# Mutating a nanobody against a nucleotide pyrophosphohydrolase

The starting design is a 116-residue nanobody that sits on a mostly helical surface of its target, a nucleotide pyrophosphohydrolase from Eubacteriales.

Target: MSDFGFKQMQAIQIELQEKYKEIWGGLSPEKGRDTLLWMIIEAGEAADIIKKDGDKKIVEDIEVRNHFIEEMCDVFMYLNDVMLCYNITPEELEKIYLDKHQRNLKRW

Starting nanobody: EVQLVESGGGLVQPGRSLTLSCAASGFIFSLFLMGWYRQAPGKQRELVAAISSYHAYYADSVKGRFTISRDNAKNSIYLQMNSLRPEDTALYYCAAEMGVVMRAYWGQGTQVTVSS

Predicted structure:
């Protein structure tokens, strides 16, 4: 079982951004808003699969399932690019995520 | 429905200039990396110039001769091609690209022929 997480995902995005830096111009805080908008657009692509194919095919049809997972991957690629735009580290995300989780456990 | 419509191609003599235009519709223009690609017969399509709201890029073969520009109010990009040479002969395509997710929209192309 691989240990795939935000550290590895950010390293992948850094490699990709460096490869195409001359064409894309790199990531920076000024790009954060537009990068977040791209993430939202890709989430819409995932939602379109649910509307067209339905929950059952996503669970049971390997081609539909893999297509849906690809759209989820695209969402994560942009999320990590947003984090990189603002220099948000995986460690910062983990700290806040786990703290949020503890607050949610005490909600009631 | 995304549409990209190129214009401005033609036959010109070496050393002359042309301006290509690409009018876009059907997407949020300011978010996209817009580009000009070209393809000569028997060759792979190659990126000539690209422009975002933040950055412009030029292939080495055209630096100093070609200028890409962007008019967000008209949803258009332009390619000013100066000091044209026979090796610039190609079908020129406008493209709108989404970067990391490898989605691109393409125009039909406009032919540029540089010949004596």

Numbering is sequential along each chain, without an antibody scheme. CDR1 lies against target W38, while CDR2 runs from target E22 and I23 across to D34. CDR3 covers target Y78 and reaches an acidic patch at target E42, E71 and D74. Framework residue L47 also touches target I23.

All structures here, and all verdicts on whether binding rises, falls or holds, are computed rather than measured. Each mutant is a nanobody built on the best design so far, and its mutations are kept only where stated.

## A50L+Y57H

In CDR2, A50 grazes target I23, and Y57 rests on target E22 and I23. What follows when the first grows and the second shrinks?

Result: Predicted binding is reduced. The mutant cannot be placed reliably on the target, so contacts offer no explanation.

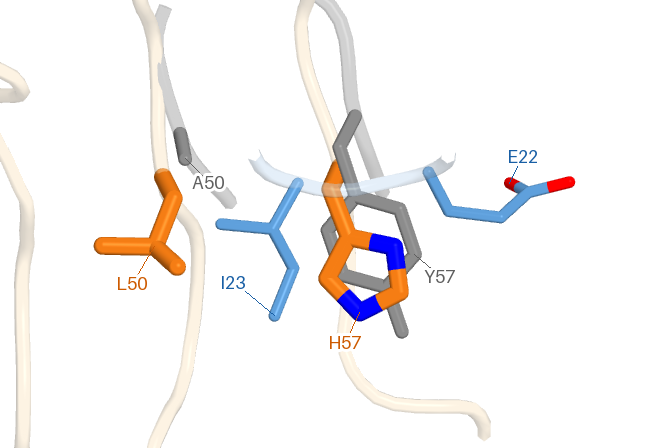
Y57H and A50L near target E22 and I23, with old side chains gray, new ones orange and target residues blue. Here and below, any dashes link polar atoms that lie close in one sampled model; only those that persist from model to model count as bonds in the text.

## L33G+G99T

L33 in CDR1 brushes target I23 and W24, and G99 in CDR3 just reaches the same tryptophan. Does removing one side chain and adding another matter?

Result: Predicted binding is essentially unchanged. G33 has no lasting contact, while T99 meets target W24 and W38 and takes over binder M98's backbone hydrogen bond to target Y78. Binder F32 leaves target W38, so gains and losses may cancel.

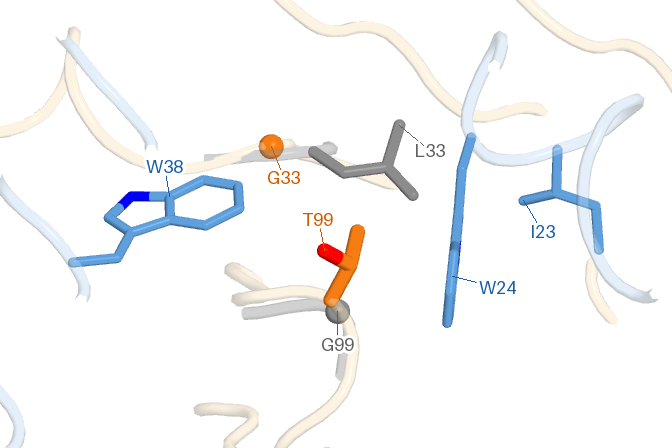
G99T and L33G with target I23, W24 and W38.

## L31K+H55V

L31 in CDR1 nestles against target D34, L37 and W38. H55 in CDR2 touches target G25 and hydrogen-bonds to the backbone of target E22. How do lysine and valine fare?

Result: The mutant underperforms in silico and has no dependable pose. Lysine may suit the largely nonpolar patch poorly, and valine's side chain cannot hydrogen-bond.

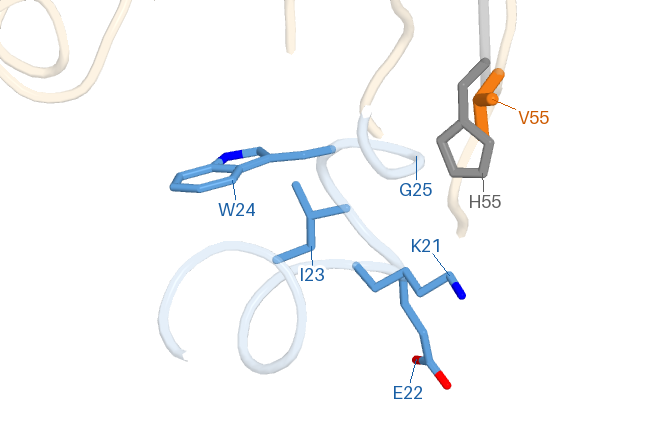
H55V, laid onto the earlier design's pose, with target K21 through G25.

## M98K+M102F

In CDR3, M98 lies on target W38 and bonds through its backbone to target Y78, while M102 has no regular partner. What do a positive charge and an aromatic ring bring?

Result: Predicted affinity increases, and both mutations are carried forward. K98 keeps the old contacts and adds a salt bridge to target E42, while F102 settles against target L16, Y20 and W24. Lysine plausibly fits because its hydrocarbon stem can lie on tryptophan while its tip reaches an acid, though either mutation could be responsible.

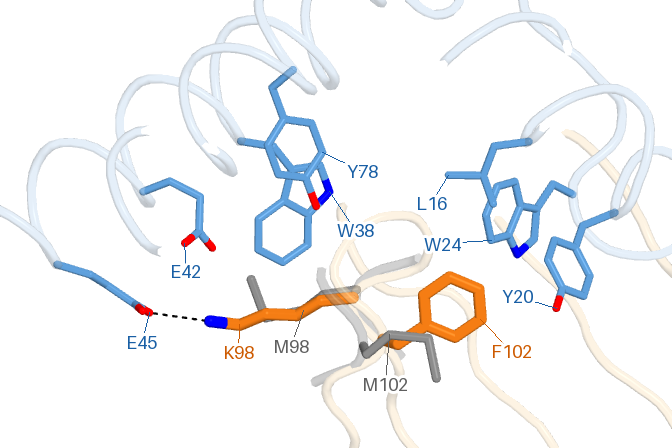
M98K and M102F with target L16, Y20, W24, W38, E42, E45 and Y78.

## F32Y+V100T

F32 in CDR1 leans on target W38, and V100 in CDR3 on target L16 and Y78. What does a hydroxyl at each position do?

Result: The pair is predicted to be harmless, without a gain. Y32 stays on target W38, and T100 touches target W24 and hydrogen-bonds to target D81. That bond may offset the lost valine packing.

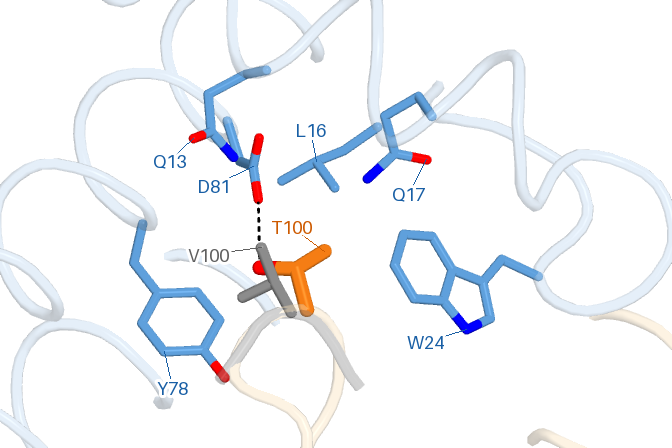
V100T with target Q13, L16, Q17, W24, Y78 and D81.

## L33M+F102D

L33 only skims target I23 and W24, whereas F102 covers target L16, Y20 and W24. What happens with methionine and aspartate in their places?

Result: Predicted affinity holds about level. D102 gives up the ring's contacts and sits near the like-charged target E70, but M33 packs against target I23 and W24. Either methionine compensates or the ring contributes little.

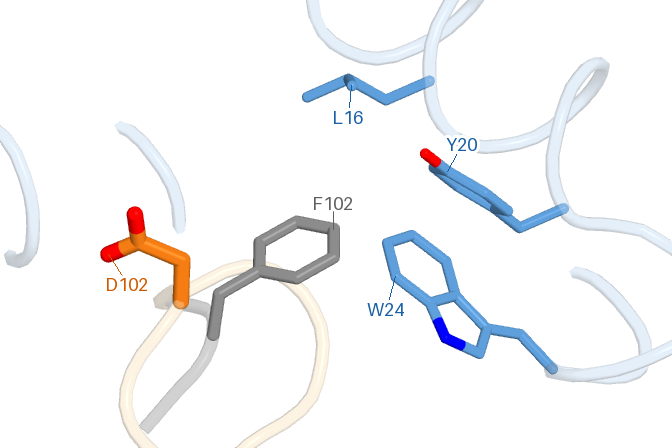
F102D with target L16, Y20 and W24.

## H55N+R103K

H55 bonds to target E22's backbone and touches target W24 and G25. R103 in CDR3 forms salt bridges with target E42, E71 and D74. Is keeping polarity and charge enough?

Result: Predicted affinity decreases sharply. No trustworthy pose emerges, leaving the cost of these mild-looking mutations unexplained.

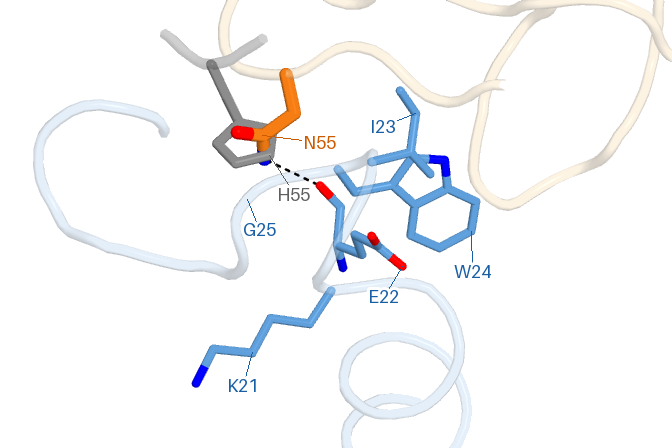
H55N with target K21 through G25.

## L31D+A50K

L31 contacts target D34, L37 and W38, and A50 sits at the edge of target I23. How does a charge at each position play out?

Result: The mutant is far inferior by the score, and its placement is uncertain. Aspartate may be repelled by target D34, and lysine may crowd the nonpolar target I23.

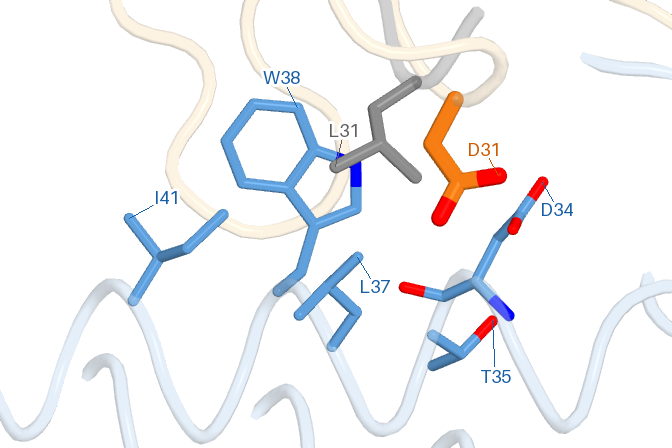
L31D, laid onto the earlier design's pose, with target D34, T35, L37, W38 and I41.

## Y54E+K98I

Y54 in CDR2 lies along target E30 and K31, hydrogen-bonding to target D34 and the E30 backbone. K98 engages target W38, E42 and Y78. What do glutamate and isoleucine do here?

Result: Predicted binding is greatly reduced, with no reliable pose. Adding an acid and removing a base probably both work against binding to this acidic surface.

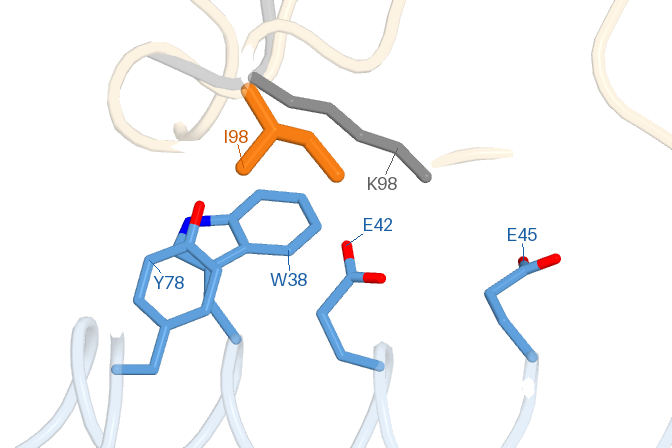
K98I with target W38, E42, E45 and Y78.

## Y54N+Y57S

Y54 meets target E30, K31 and D34, and Y57 meets target E22 and I23. Can small polar residues stand in for both tyrosines?

Result: The exchange is predicted to be very harmful. The complex cannot be modelled with confidence, but losing two broad packing surfaces is a plausible cause.

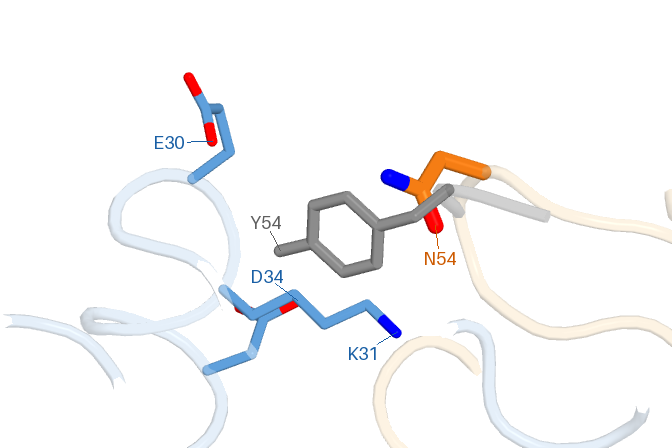
Y54N with target E30, K31 and D34.

## L31S+A50V+H55N+G99I

L31 sits on target D34, L37 and W38, and H55 on target E22, W24 and G25. A50 and G99 lightly touch target I23 and W24, respectively. What comes of mutating all three loops?

Result: Predicted binding stays about the same. S31 retains only target W38, V50 still grazes target I23, and N55 joins binder L33 and S52 against that isoleucine. I99 packs against target W24, its backbone bonding to target Y78. These contacts may balance the losses, which include binder Y54's bond to target D34.

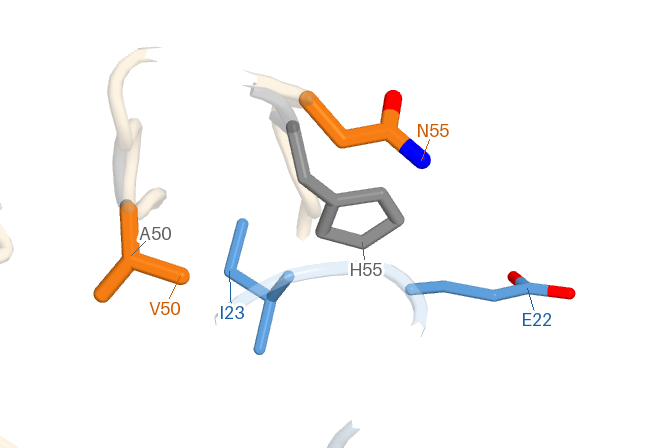
H55N and A50V with target E22 and I23, the old binder laid onto the new pose.

## Y54G+Y57F+G99I+R103K

Y54 contacts target E30, K31 and D34, and Y57 target E22 and I23. G99 brushes target W24, and R103 pairs with the acidic patch. What is the net effect of replacing all four?

Result: The set is predicted to be harmless, though no better. G54 loses contact, F57 and K103 keep their predecessors' partners, and I99 engages target W24 and Y78. Y54 thus seems dispensable in this setting, as does the hydroxyl of Y57.

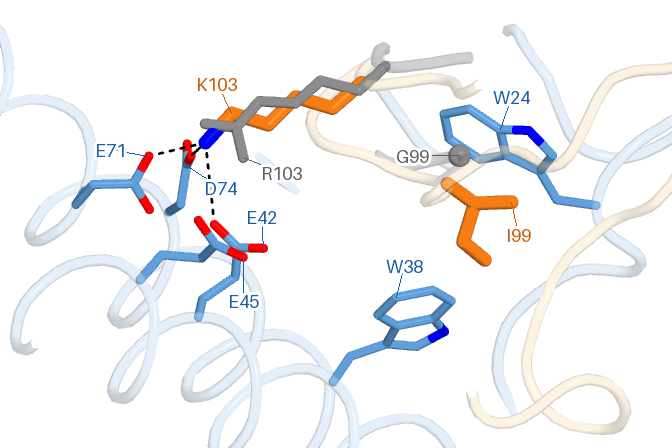
R103K and G99I with target W24, W38, E42, E45, E71 and D74.

## L31H+R103K

L31 packs against target D34, L37 and W38, and R103 bridges to target E42, E71 and D74. How do histidine and lysine compare?

Result: The mutant underperforms badly in silico and has no convincing pose. Since R103K is tolerated in the preceding mutant, suspicion falls on the polar histidine ring, although it is not tested alone.

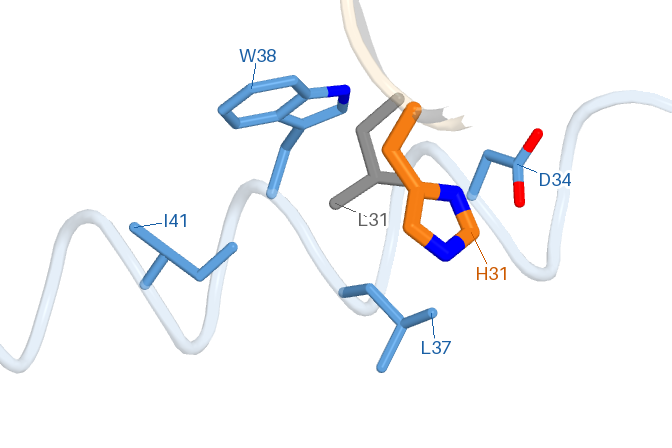
L31H with target D34, L37, W38 and I41.

## K98R+F102M

K98 contacts target W38, E42 and Y78, and F102 target L16, Y20 and W24. What if arginine supplies the charge and methionine returns?

Result: Predicted affinity is about unchanged. R98 keeps only the packing on target W38, and M102 makes no persistent contact. This mutant differs from the start only at position 98, suggesting that positive charge there helps even without a fixed salt bridge.

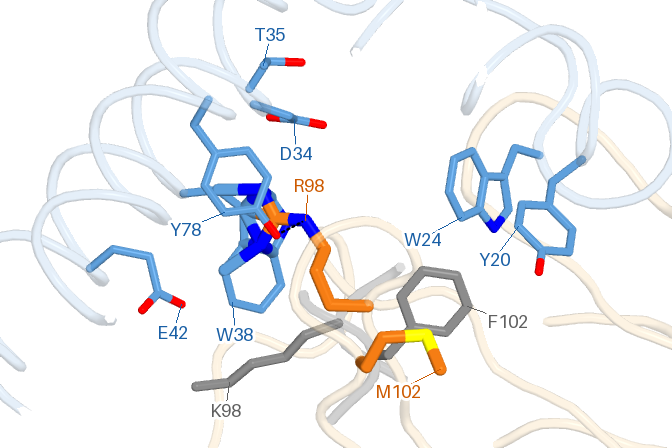
K98R and F102M with target Y20, W24, D34, T35, W38, E42 and Y78.

## F32Y+G99P

F32 rests on target W38, and G99 scarcely reaches target W24. What do an added hydroxyl and a stiffer backbone do?

Result: Predicted binding is improved, making this the best design so far. Y32 and P99 both lie against target W38, and the backbone bond to target Y78 passes from K98 to P99. Proline may hold CDR3 in a suitable shape, but tyrosine's share cannot be separated out.

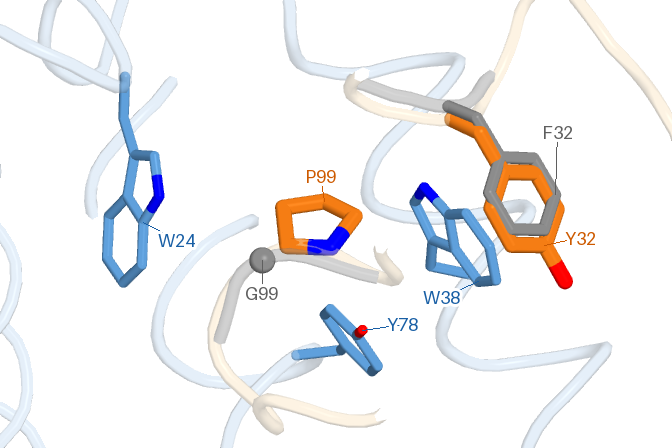
G99P and F32Y with target W24, W38 and Y78.

## Y57W+P99Y

Y57 covers target E22 and I23, while P99 touches target W38 and bonds to target Y78. How do larger rings fare?

Result: Predicted affinity decreases steeply. W57 keeps the same partners, and Y99 retains the backbone bond but packs on target W24 instead of W38. These contacts hardly explain so large a drop; extra bulk or lost rigidity might.

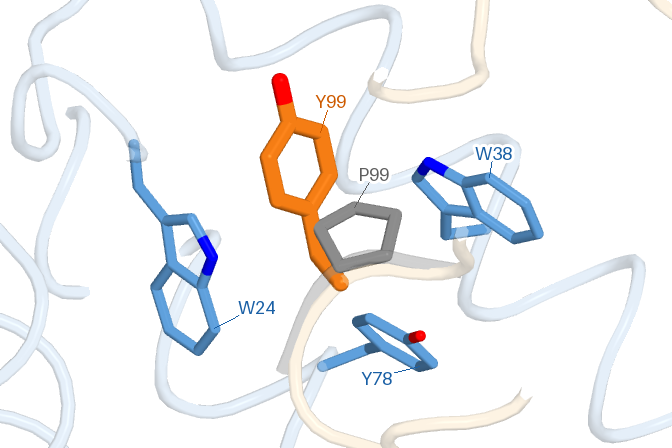
P99Y with target W24, W38 and Y78.

## Y32S+Y57P

Y32 lies against target W38, and Y57 against target E22 and I23. What happens when both become smaller?

Result: This pair is predicted to be strongly harmful. S32 hardly reaches target W38, and P57 holds only target I23. Lost aromatic packing is a likely reason, and proline may also distort the backbone.

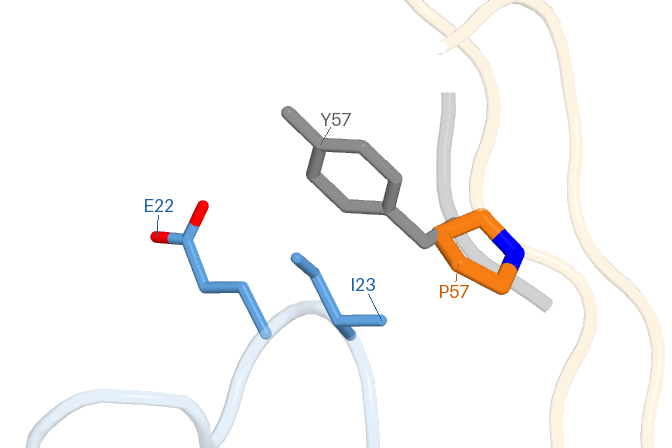
Y57P with target E22 and I23.

## I28P+A56I+V100T+R103K

I28 in CDR1 skims target I41, and A56 in CDR2 has no stable contact. V100 packs against target W24, M77 and Y78, and R103 pairs with the acidic patch. How does this combination perform?

Result: It outperforms the best design so far in silico, and all four mutations are kept. T100 stays on target Y78 and hydrogen-bonds to target D81, while K103 preserves the salt bridges. P28 and I56 make no steady contact but may shape their loops. The new bond also appears in F32Y+V100T without a gain, so it may not be the whole explanation.

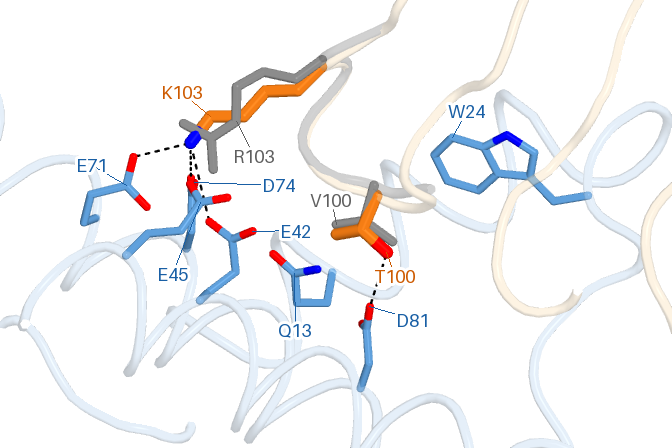
V100T and R103K with target Q13, W24, E42, E45, E71, D74 and D81.

## L33W+T100S

L33 lightly contacts target I23 and W24, while T100 engages target Y78 and D81. What follows from enlarging one and trimming the other?

Result: The mutant is inferior by the score. W33 packs against target I23 and W24, and S100 bonds to target Q17 and D81 but leaves target Y78. Threonine's methyl group may matter, or tryptophan may be too bulky.

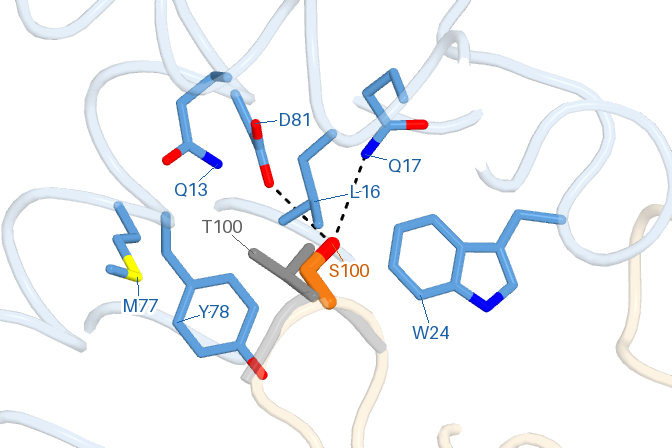
T100S with target Q13, L16, Q17, W24, M77, Y78 and D81.

## I28P+F32Y+A56I+M98K+G99P+V100T+M102F+R103K

The overall best design carries these eight mutations. It is far superior to the start by the score, and its interface is predicted with moderate confidence.

Final nanobody: EVQLVESGGGLVQPGRSLTLSCAASGFPFSLYLMGWYRQAPGKQRELVAAISSYHIYYADSVKGRFTISRDNAKNSIYLQMNSLRPEDTALYYCAAEKPTVFKAYWGQGTQVTVSS

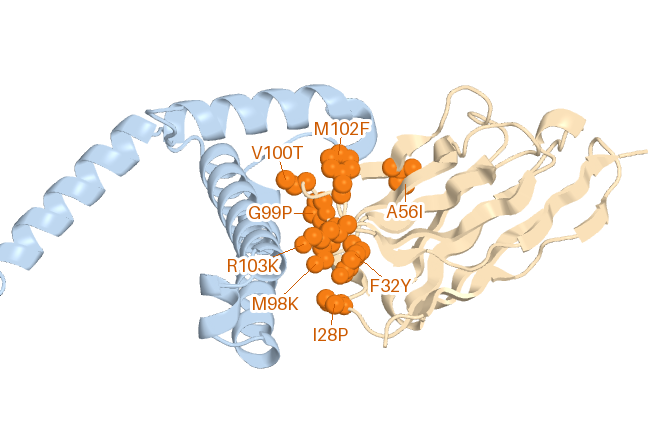
The final complex, with the target pale blue, the binder pale orange and side chains that differ from the start as orange spheres.

## What this target wants from a binder

The predictions favor positive charge at binder positions 98 and 103, facing target E42, E45, E71 and D74. Around target W38 they favor leucine at 31, an aromatic ring at 32 and proline at 99, whose backbone bonds to target Y78. Binder T100 and V101 pack against that tyrosine, with T100 also bonding to target D81. Binder F102 covers target L16, Y20 and W24 but appears replaceable.

Near target E22 and I23, the favored binder residues are histidine at 55 and tyrosine or phenylalanine at 57. Binder Y54 reaches target D34, although one combination does without it.

The predictions argue against charged residues or histidine at 31, non-aromatic residues, histidine or tryptophan at 57, and an acid at 54 combined with loss of the charge at 98. These preferences are inferred from mutations made together, and context matters: R103K appears in mutants predicted to be harmful, harmless and helpful.